Mutations in a minibinder against alkylmercury lyase

The target was alkylmercury lyase from Nocardiaceae.

Target sequence: MMHLEILQVPDCPNVQLLEQRIEHVLAEESIDWELRHVIVDDPRSARLAGMTGSPTLLVDGRDPFAEPDQVPNVSCRLYRDSTGEVGGAPTVAALRGAFGMAAPTADVEGDE

Starting binder sequence: QGLFDKVENVIYAERDVEDKDGKLYDVQLFYNEKTKIYGAAAMRGEEEVSLKSKSKERALKEILKKYPKKKEKFKKEFEKLN

In silico complex, binder last:
Amino acid sequence: MMHLEILQVPDCPNVQLLEQRIEHVLAEESIDWELRHVIVDDPRSARLAGMTGSPTLLVDGRDPFAEPDQVPNVSCRLYRDSTGEVGGAPTVAALRGAFGMAAPTADVEGDE
Amino acid sequence: QGLFDKVENVIYAERDVEDKDGKLYDVQLFYNEKTKIYGAAAMRGEEEVSLKSKSKERALKEILKKYPKKKEKFKKEFEKLN
């Protein structure tokens, strides 16, 4: 079973998007998961929790999308896909990589 | 707010459910017929946790690790699904 934590500011609009993508990926592979939400609403709490913008996803306690130039903060976090497009959550393809999954073997279009 | 904002597909809800450590949670059991996902969602103050599985048996097993005193009740609620 996979243990996930979403570090987020209160009422973060991108958390729903992140949750939908997590469910899509893990349910597709029939992987069970536990999801814990951690509300982080000030810079000190962001440093203590390791939130580098909202939402931050921890997979078994580690941020698979960590970048060397990221610092703890309470702002929106931006995620870039392989085409350079920016969004408020990792793509389905990025999440598959973070969960250690192989790409689908056939008819992969849109990485859904 | 939060964890219980998906009240759709809730099959059972109980307040003040004691976990294995004696902490009390408001717990909902759910089954999504569209995705075939079973689970439980629990809330205590700002603590919000959910557990999801496509297997009824695995979901129940994991849920009962947290709430061992609810074995008969939660098993019965999942068995009502048809």

All structures and binding effects described here came from computation rather than measurement.

1. The binder mutation p.Glu46Asn was predicted to make binding stronger. In a binder loop, Glu46 had only grazed target His37 and Ile39, and the shorter, neutral Asn46 only grazed Ile39, so the contacts did not explain the gain. This mutant became the parent sequence, the design on which further mutations were made and against which they were judged.

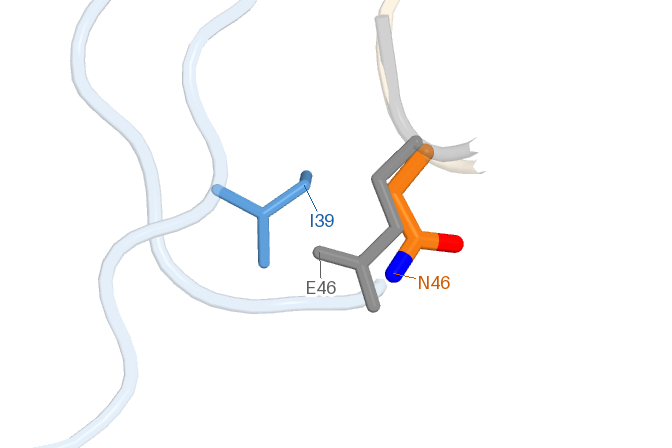
Binder mutation p.Glu46Asn beside target Ile39, with the old side chain in gray, the new one in orange and the target in blue. Here and below, any dashes link polar atoms that lie close in one sampled model; only those that persist from model to model count as bonds in the text.

2. The p.Lys52Tyr/p.Ser53Asn mutant's predicted grip on the target was far looser than before. In binder strand 5, Lys52 had formed a salt bridge with target Glu23 and met target Trp33 through packing and backbone hydrogen bonding. Binder Ser53 had hydrogen-bonded to and rested against target Asp32. The mutant could not be placed reliably on the target. Losing the charge pair was a plausible cause, although the mutations were not separated.

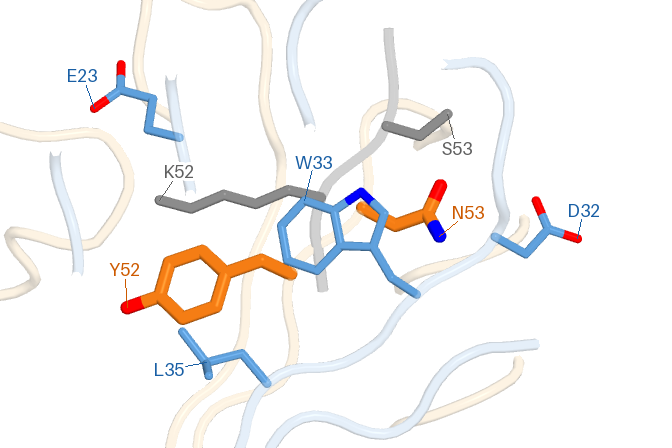
Binder mutations p.Lys52Tyr/p.Ser53Asn with target Glu23, Asp32, Trp33 and Leu35.

3. With p.Ser50Leu/p.Arg58Asp, computed binding suffered greatly. Binder Ser50 had shared a backbone hydrogen bond with target Leu35. Arg58, in binder helix 1, had packed and formed a salt bridge with target Asp32 while bonding to the backbone of target Ser30. No trustworthy model of the complex emerged. An aspartate facing Asp32 may have been repelled, or the leucine may have crowded the paired strands.

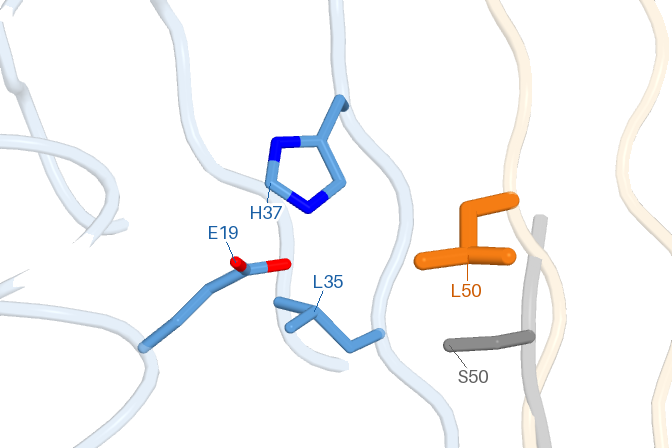
Binder mutation p.Ser50Leu with target Glu19, Leu35 and His37.

4. Relative to the parent sequence, p.Ile37Tyr/p.Glu47Ile gave a far poorer predicted binder. Ile37, in binder strand 4, had lain against Glu23 and Ala27 of a target helix, whereas Tyr37 packed and hydrogen-bonded with target Trp33. Binder Ile47 leaned on target Arg36, which Glu47 had scarcely reached. The binder also moved on the target, perhaps because the aromatic ring did not fit where isoleucine had sat.

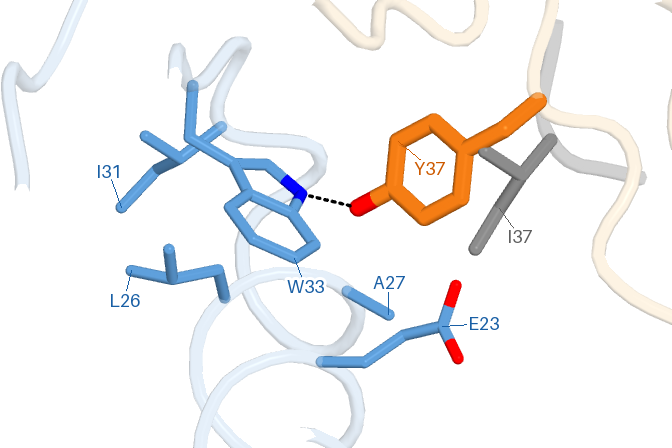
Binder mutation p.Ile37Tyr with target Glu23, Leu26, Ala27, Ile31 and Trp33.

5. Compared with the parent sequence, p.Glu62Met made the modelled interaction much stronger. In binder helix 1, Glu62 had touched target Met1, and Met62 packed against both Met1 and Asp32. Replacing a negative charge near Asp32 with a flexible, nonpolar side chain probably helped. Elsewhere, binder Leu3 met target His37, binder Asn46 gained a backbone hydrogen bond with target Ile39, and binder Glu47 formed a salt bridge with target Arg36, while binder Leu51 left target Met1. The mutation was carried forward.

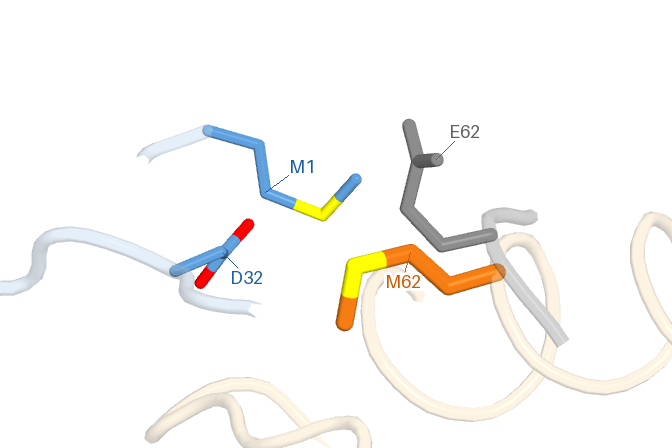
Binder mutation p.Glu62Met with target Met1 and Asp32.

6. The prediction for p.Ser53Lys was that binding would be much weaker. Binder Ser53 had packed and hydrogen-bonded with target Asp32, but the lysine reached instead to the backbone of target Glu29 and Ile31. Binder Lys52 lost its backbone bond to target Trp33, and binder Arg58 and Met62 lost their packing against target Asp32 and Met1, respectively. A small side chain seemed necessary for this end of the strand to sit close.

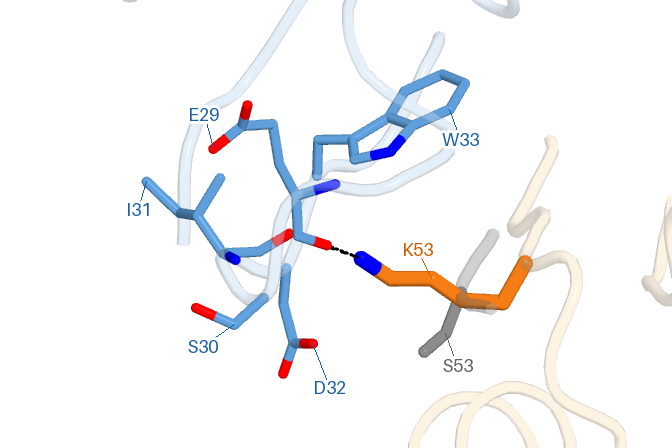
Binder mutation p.Ser53Lys with target residues Glu29 through Trp33.

7. The p.Leu3His/p.Glu47Gln mutant's computed grip was about as tight as before. In a binder loop, His3 kept the leucine's packing against target His37, added a hydrogen bond to it and touched target Val15. Binder Gln47 traded the salt bridge with target Arg36 for a hydrogen bond and lay against target Val38. The added contacts brought no net benefit, and the parent sequence stayed.

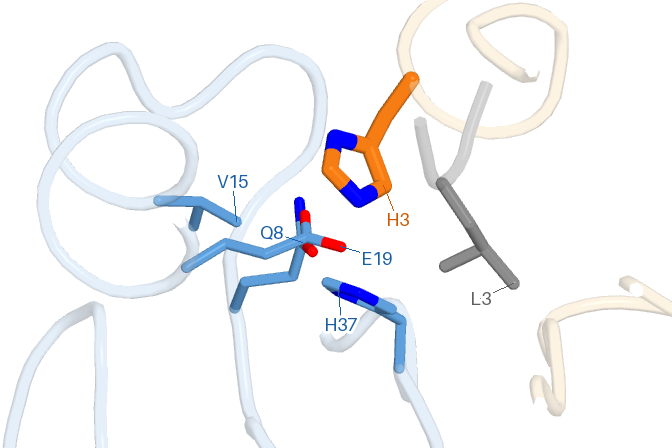
Binder mutation p.Leu3His with target Gln8, Val15, Glu19 and His37, the old binder overlaid on the new pose.

8. With p.Leu3Lys, predicted binding was essentially unaffected. Binder Lys3 rested against target His37 as leucine had, presumably because the hydrocarbon part of lysine could supply similar packing. The mutation was not retained.

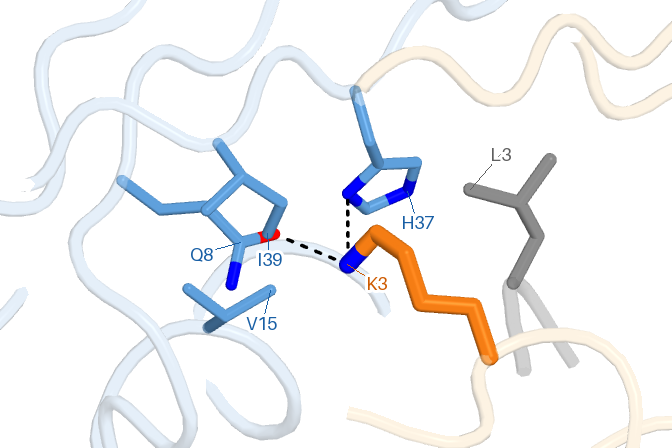
Binder mutation p.Leu3Lys with target Gln8, Val15, His37 and Ile39, the old binder overlaid on the new pose.

9. Against the parent sequence, p.Glu47Tyr/p.Lys52Leu made a much poorer binder in the prediction. The mutations removed the charges that had paired binder Glu47 with target Arg36 and binder Lys52 with target Glu23, and the mutant's position on the target was left uncertain. As in mutant 2, replacing Lys52 accompanied a large loss, which suggested a role for its salt bridge without isolating it.

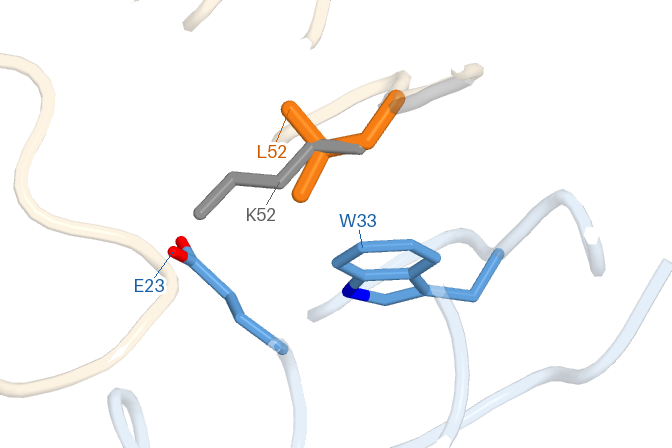
Binder mutation p.Lys52Leu with target Glu23 and Trp33, the mutant overlaid on the earlier design's pose.

10. Relative to the parent sequence, p.Ser50Glu/p.Met62Leu made the computed interaction far weaker. Binder Glu50 kept the backbone bond with target Leu35 and hydrogen-bonded to target His37, but brought a negative charge close to target Glu19. Binder Leu3 lost contact with His37. Because binder Leu62 still packed against target Met1 and Asp32, repulsion at position 50 seemed the likelier cause, though the leucine could have contributed.

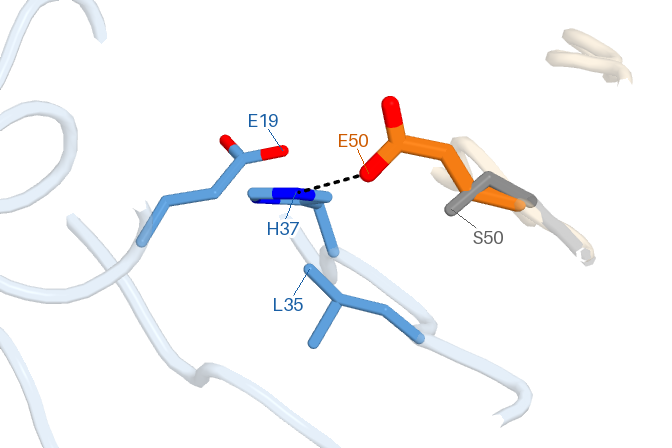
Binder mutation p.Ser50Glu with target Glu19, Leu35 and His37.

11. The binder with p.Leu3Met/p.Ser50Arg was a weaker predicted hit than the parent sequence. Binder Arg50 formed a salt bridge with target Glu19 and preserved the backbone bond with target Leu35. Binder Met3, however, gave up the packing against target His37 and only brushed target Gln8. That loss, or the bulk of arginine, may have outweighed the new charge pair.

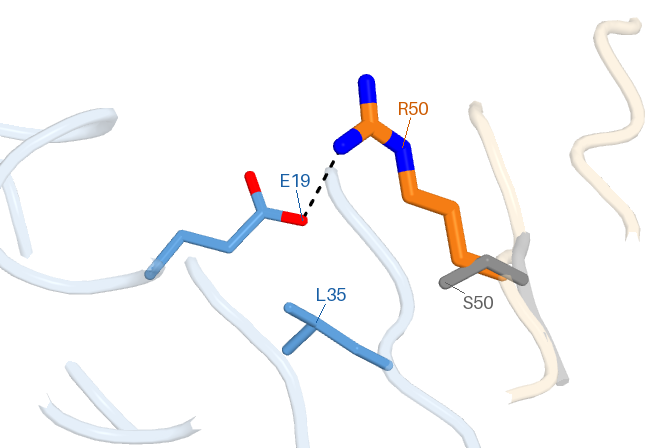
Binder mutation p.Ser50Arg with target Glu19 and Leu35.

12. The mutations p.Lys6Glu/p.Arg58Gln were predicted to make binding weaker. Binder loop position 6 had no lasting contact with the target in either form. Binder Arg58 had packed and paired its charge with target Asp32 and bonded to the backbone of target Ser30, whereas Gln58 hardly reached Asp32. This pointed to the length and charge of arginine, although an indirect effect from position 6 remained possible.

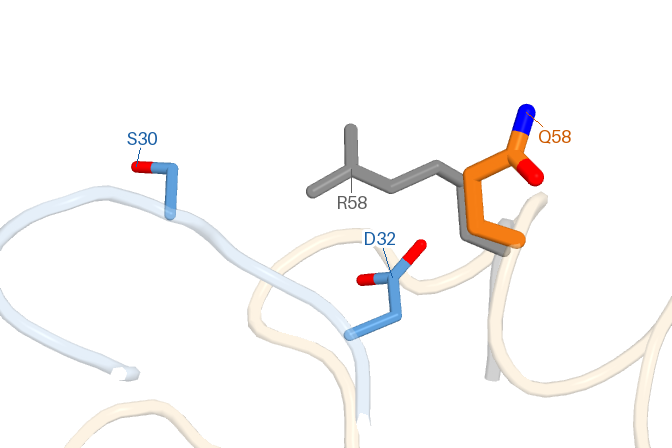
Binder mutation p.Arg58Gln with target Ser30 and Asp32.

13. The p.Glu47Arg mutant's modelled hold on the target was much looser than before. Binder Glu47 had formed a salt bridge with target Arg36, while Arg47 found no stable partner. Reversing the charge probably turned attraction into repulsion, a penalty that the neutral glutamine of mutant 7 would have escaped.

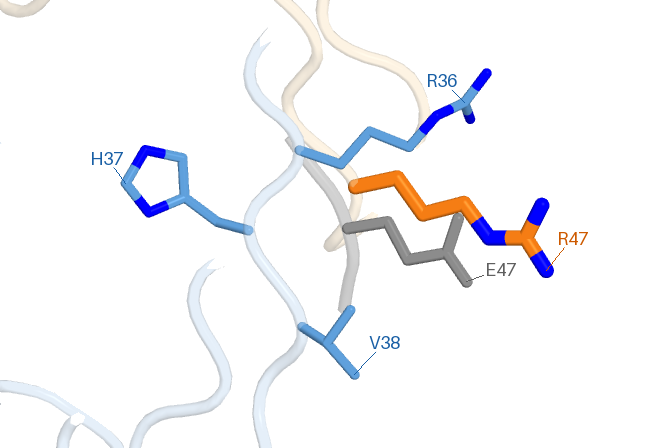
Binder mutation p.Glu47Arg with target Arg36, His37 and Val38.

14. With p.Glu48Lys/p.Val49Ile, predicted binding improved. In binder strand 5, Lys48 kept the backbone bond and packing with target His37, and Ile49 lay against target Glu34 and Arg36 as valine had. The contacts changed elsewhere: binder Phe4 settled against target His37 and Ile39, binder Leu3 left His37, and binder Arg58 lost its bond to the backbone of target Ser30. The new aromatic packing may have supplied the gain, which could not be assigned to either mutation alone. Both entered the parent sequence.

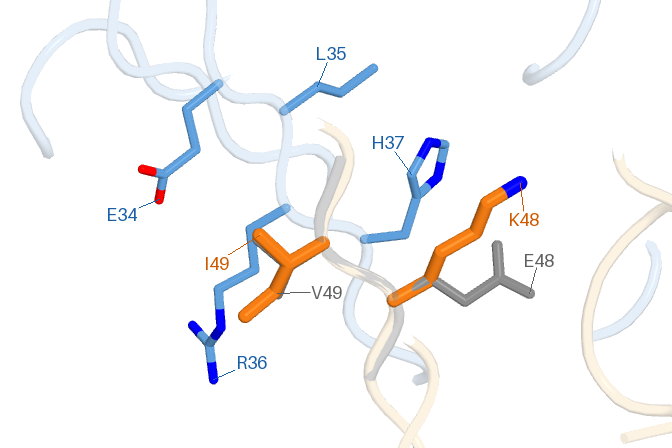
Binder mutations p.Glu48Lys/p.Val49Ile with target Glu34, Leu35, Arg36 and His37.

15. Relative to the new parent sequence, p.Lys48Leu gave a poorer computed binder. Binder Leu48 retained the backbone bond and packing with target His37, and binder Arg58 regained its bond to target Ser30, but binder Phe4 came away from target His37 and Ile39. Position 48 therefore appeared to act partly through the packing of its neighbours.

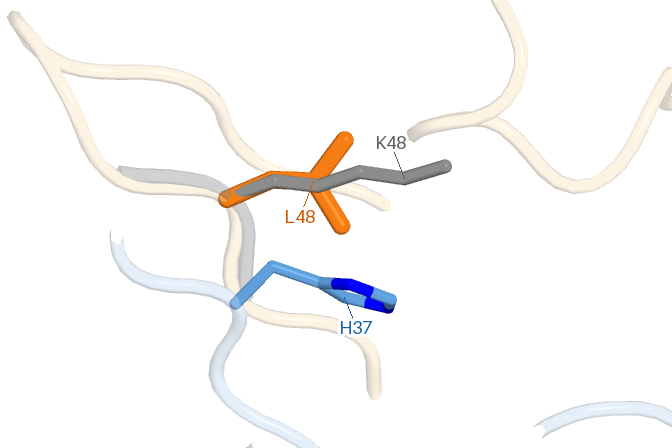
Binder mutation p.Lys48Leu with target His37.

16. Compared with the parent sequence, p.Leu51Ser made the predicted interaction much weaker. Leu51, in binder strand 5, had packed against target Glu34, but serine made only glancing contact with target Trp33 and Glu34. The small polar side chain probably left a gap, and may also have supported the binder's own strand less well.

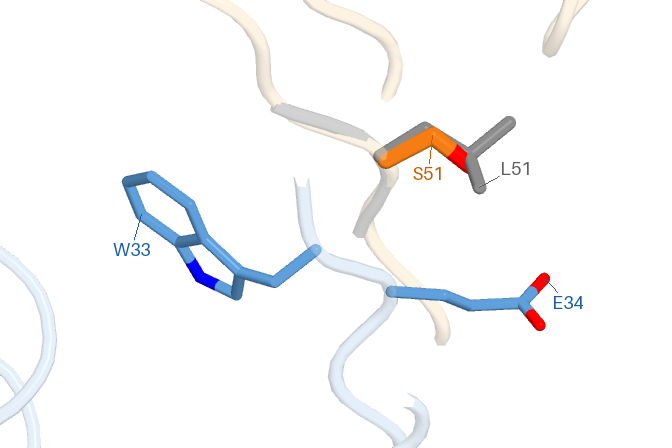
Binder mutation p.Leu51Ser with target Trp33 and Glu34.

17. The binder with p.Glu47Ile/p.Lys54Tyr was, by prediction, a hit comparable to the parent sequence. Binder Ile47 replaced the salt bridge to target Arg36 with packing. In a binder loop, Lys54 had touched target Ala27, while Tyr54 spread over target Ala27, Ser30 and Trp33 and bonded to the backbone of Glu23. Binder Ile37 moved from target Ala27 to Trp33, binder Lys52 gained a salt bridge with target Glu19, and binder Arg58 bonded to the backbone of target Ser30. These gains may have offset the lost charge pair. Neither mutation was kept.

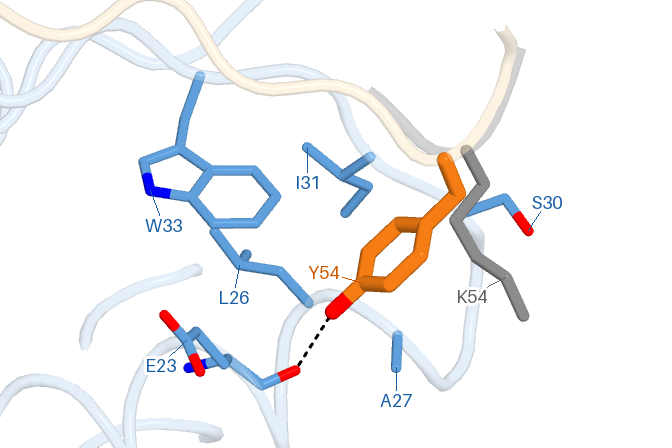
Binder mutation p.Lys54Tyr with target Glu23, Ala27, Ser30, Trp33 and their neighbours.

The best design overall was mutant 14, which carried p.Glu46Asn/p.Glu48Lys/p.Val49Ile/p.Glu62Met and was predicted, with a confidently modelled interface, to bind far better than the starting binder.

Final binder sequence: QGLFDKVENVIYAERDVEDKDGKLYDVQLFYNEKTKIYGAAAMRGNEKISLKSKSKERALKMILKKYPKKKEKFKKEFEKLN

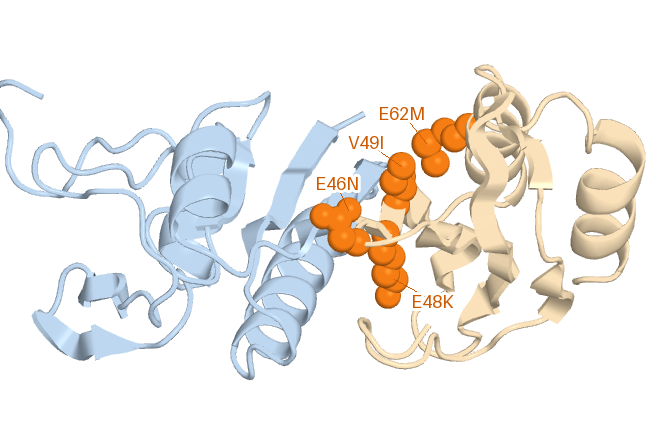
The whole final complex, with the target in pale blue, the binder in pale orange and the side chains that differ from the start as orange spheres.

The predictions favored a binder whose strand 5 and preceding loop paired with a target strand, the backbone of binder positions 46, 48, 50 and 52 bonding to target Ile39, His37, Leu35 and Trp33, respectively. Along this stretch of the binder, single mutations supported asparagine over glutamate at 46, lysine over leucine at 48, a sizeable nonpolar side chain at 51 and a small hydrogen-bonding one at 53. In binder helix 1, methionine was strongly preferred to glutamate at 62, beside target Met1 and Asp32. Binder Phe4, Ile37 and Ile49 supplied further nonpolar packing.

The favored design also matched the target's charges, setting binder Glu47 against target Arg36, and binder Lys52, Arg58 and Lys66 against target Glu23, Asp32 and Glu34. The evidence for Lys52 and Arg58 came only from double mutants, and Lys66 was never varied. Binder position 47 tolerated a neutral residue in some combinations, and position 3 accepted lysine in place of leucine.

The binder residues most clearly disfavored were arginine at 47, serine at 51 and lysine at 53. With less certainty, since other mutations accompanied them, the predictions also argued against tyrosine at 37, loss of the positive charge at 52 or 58, and larger replacements for Ser50, particularly an acidic one beside target Glu19.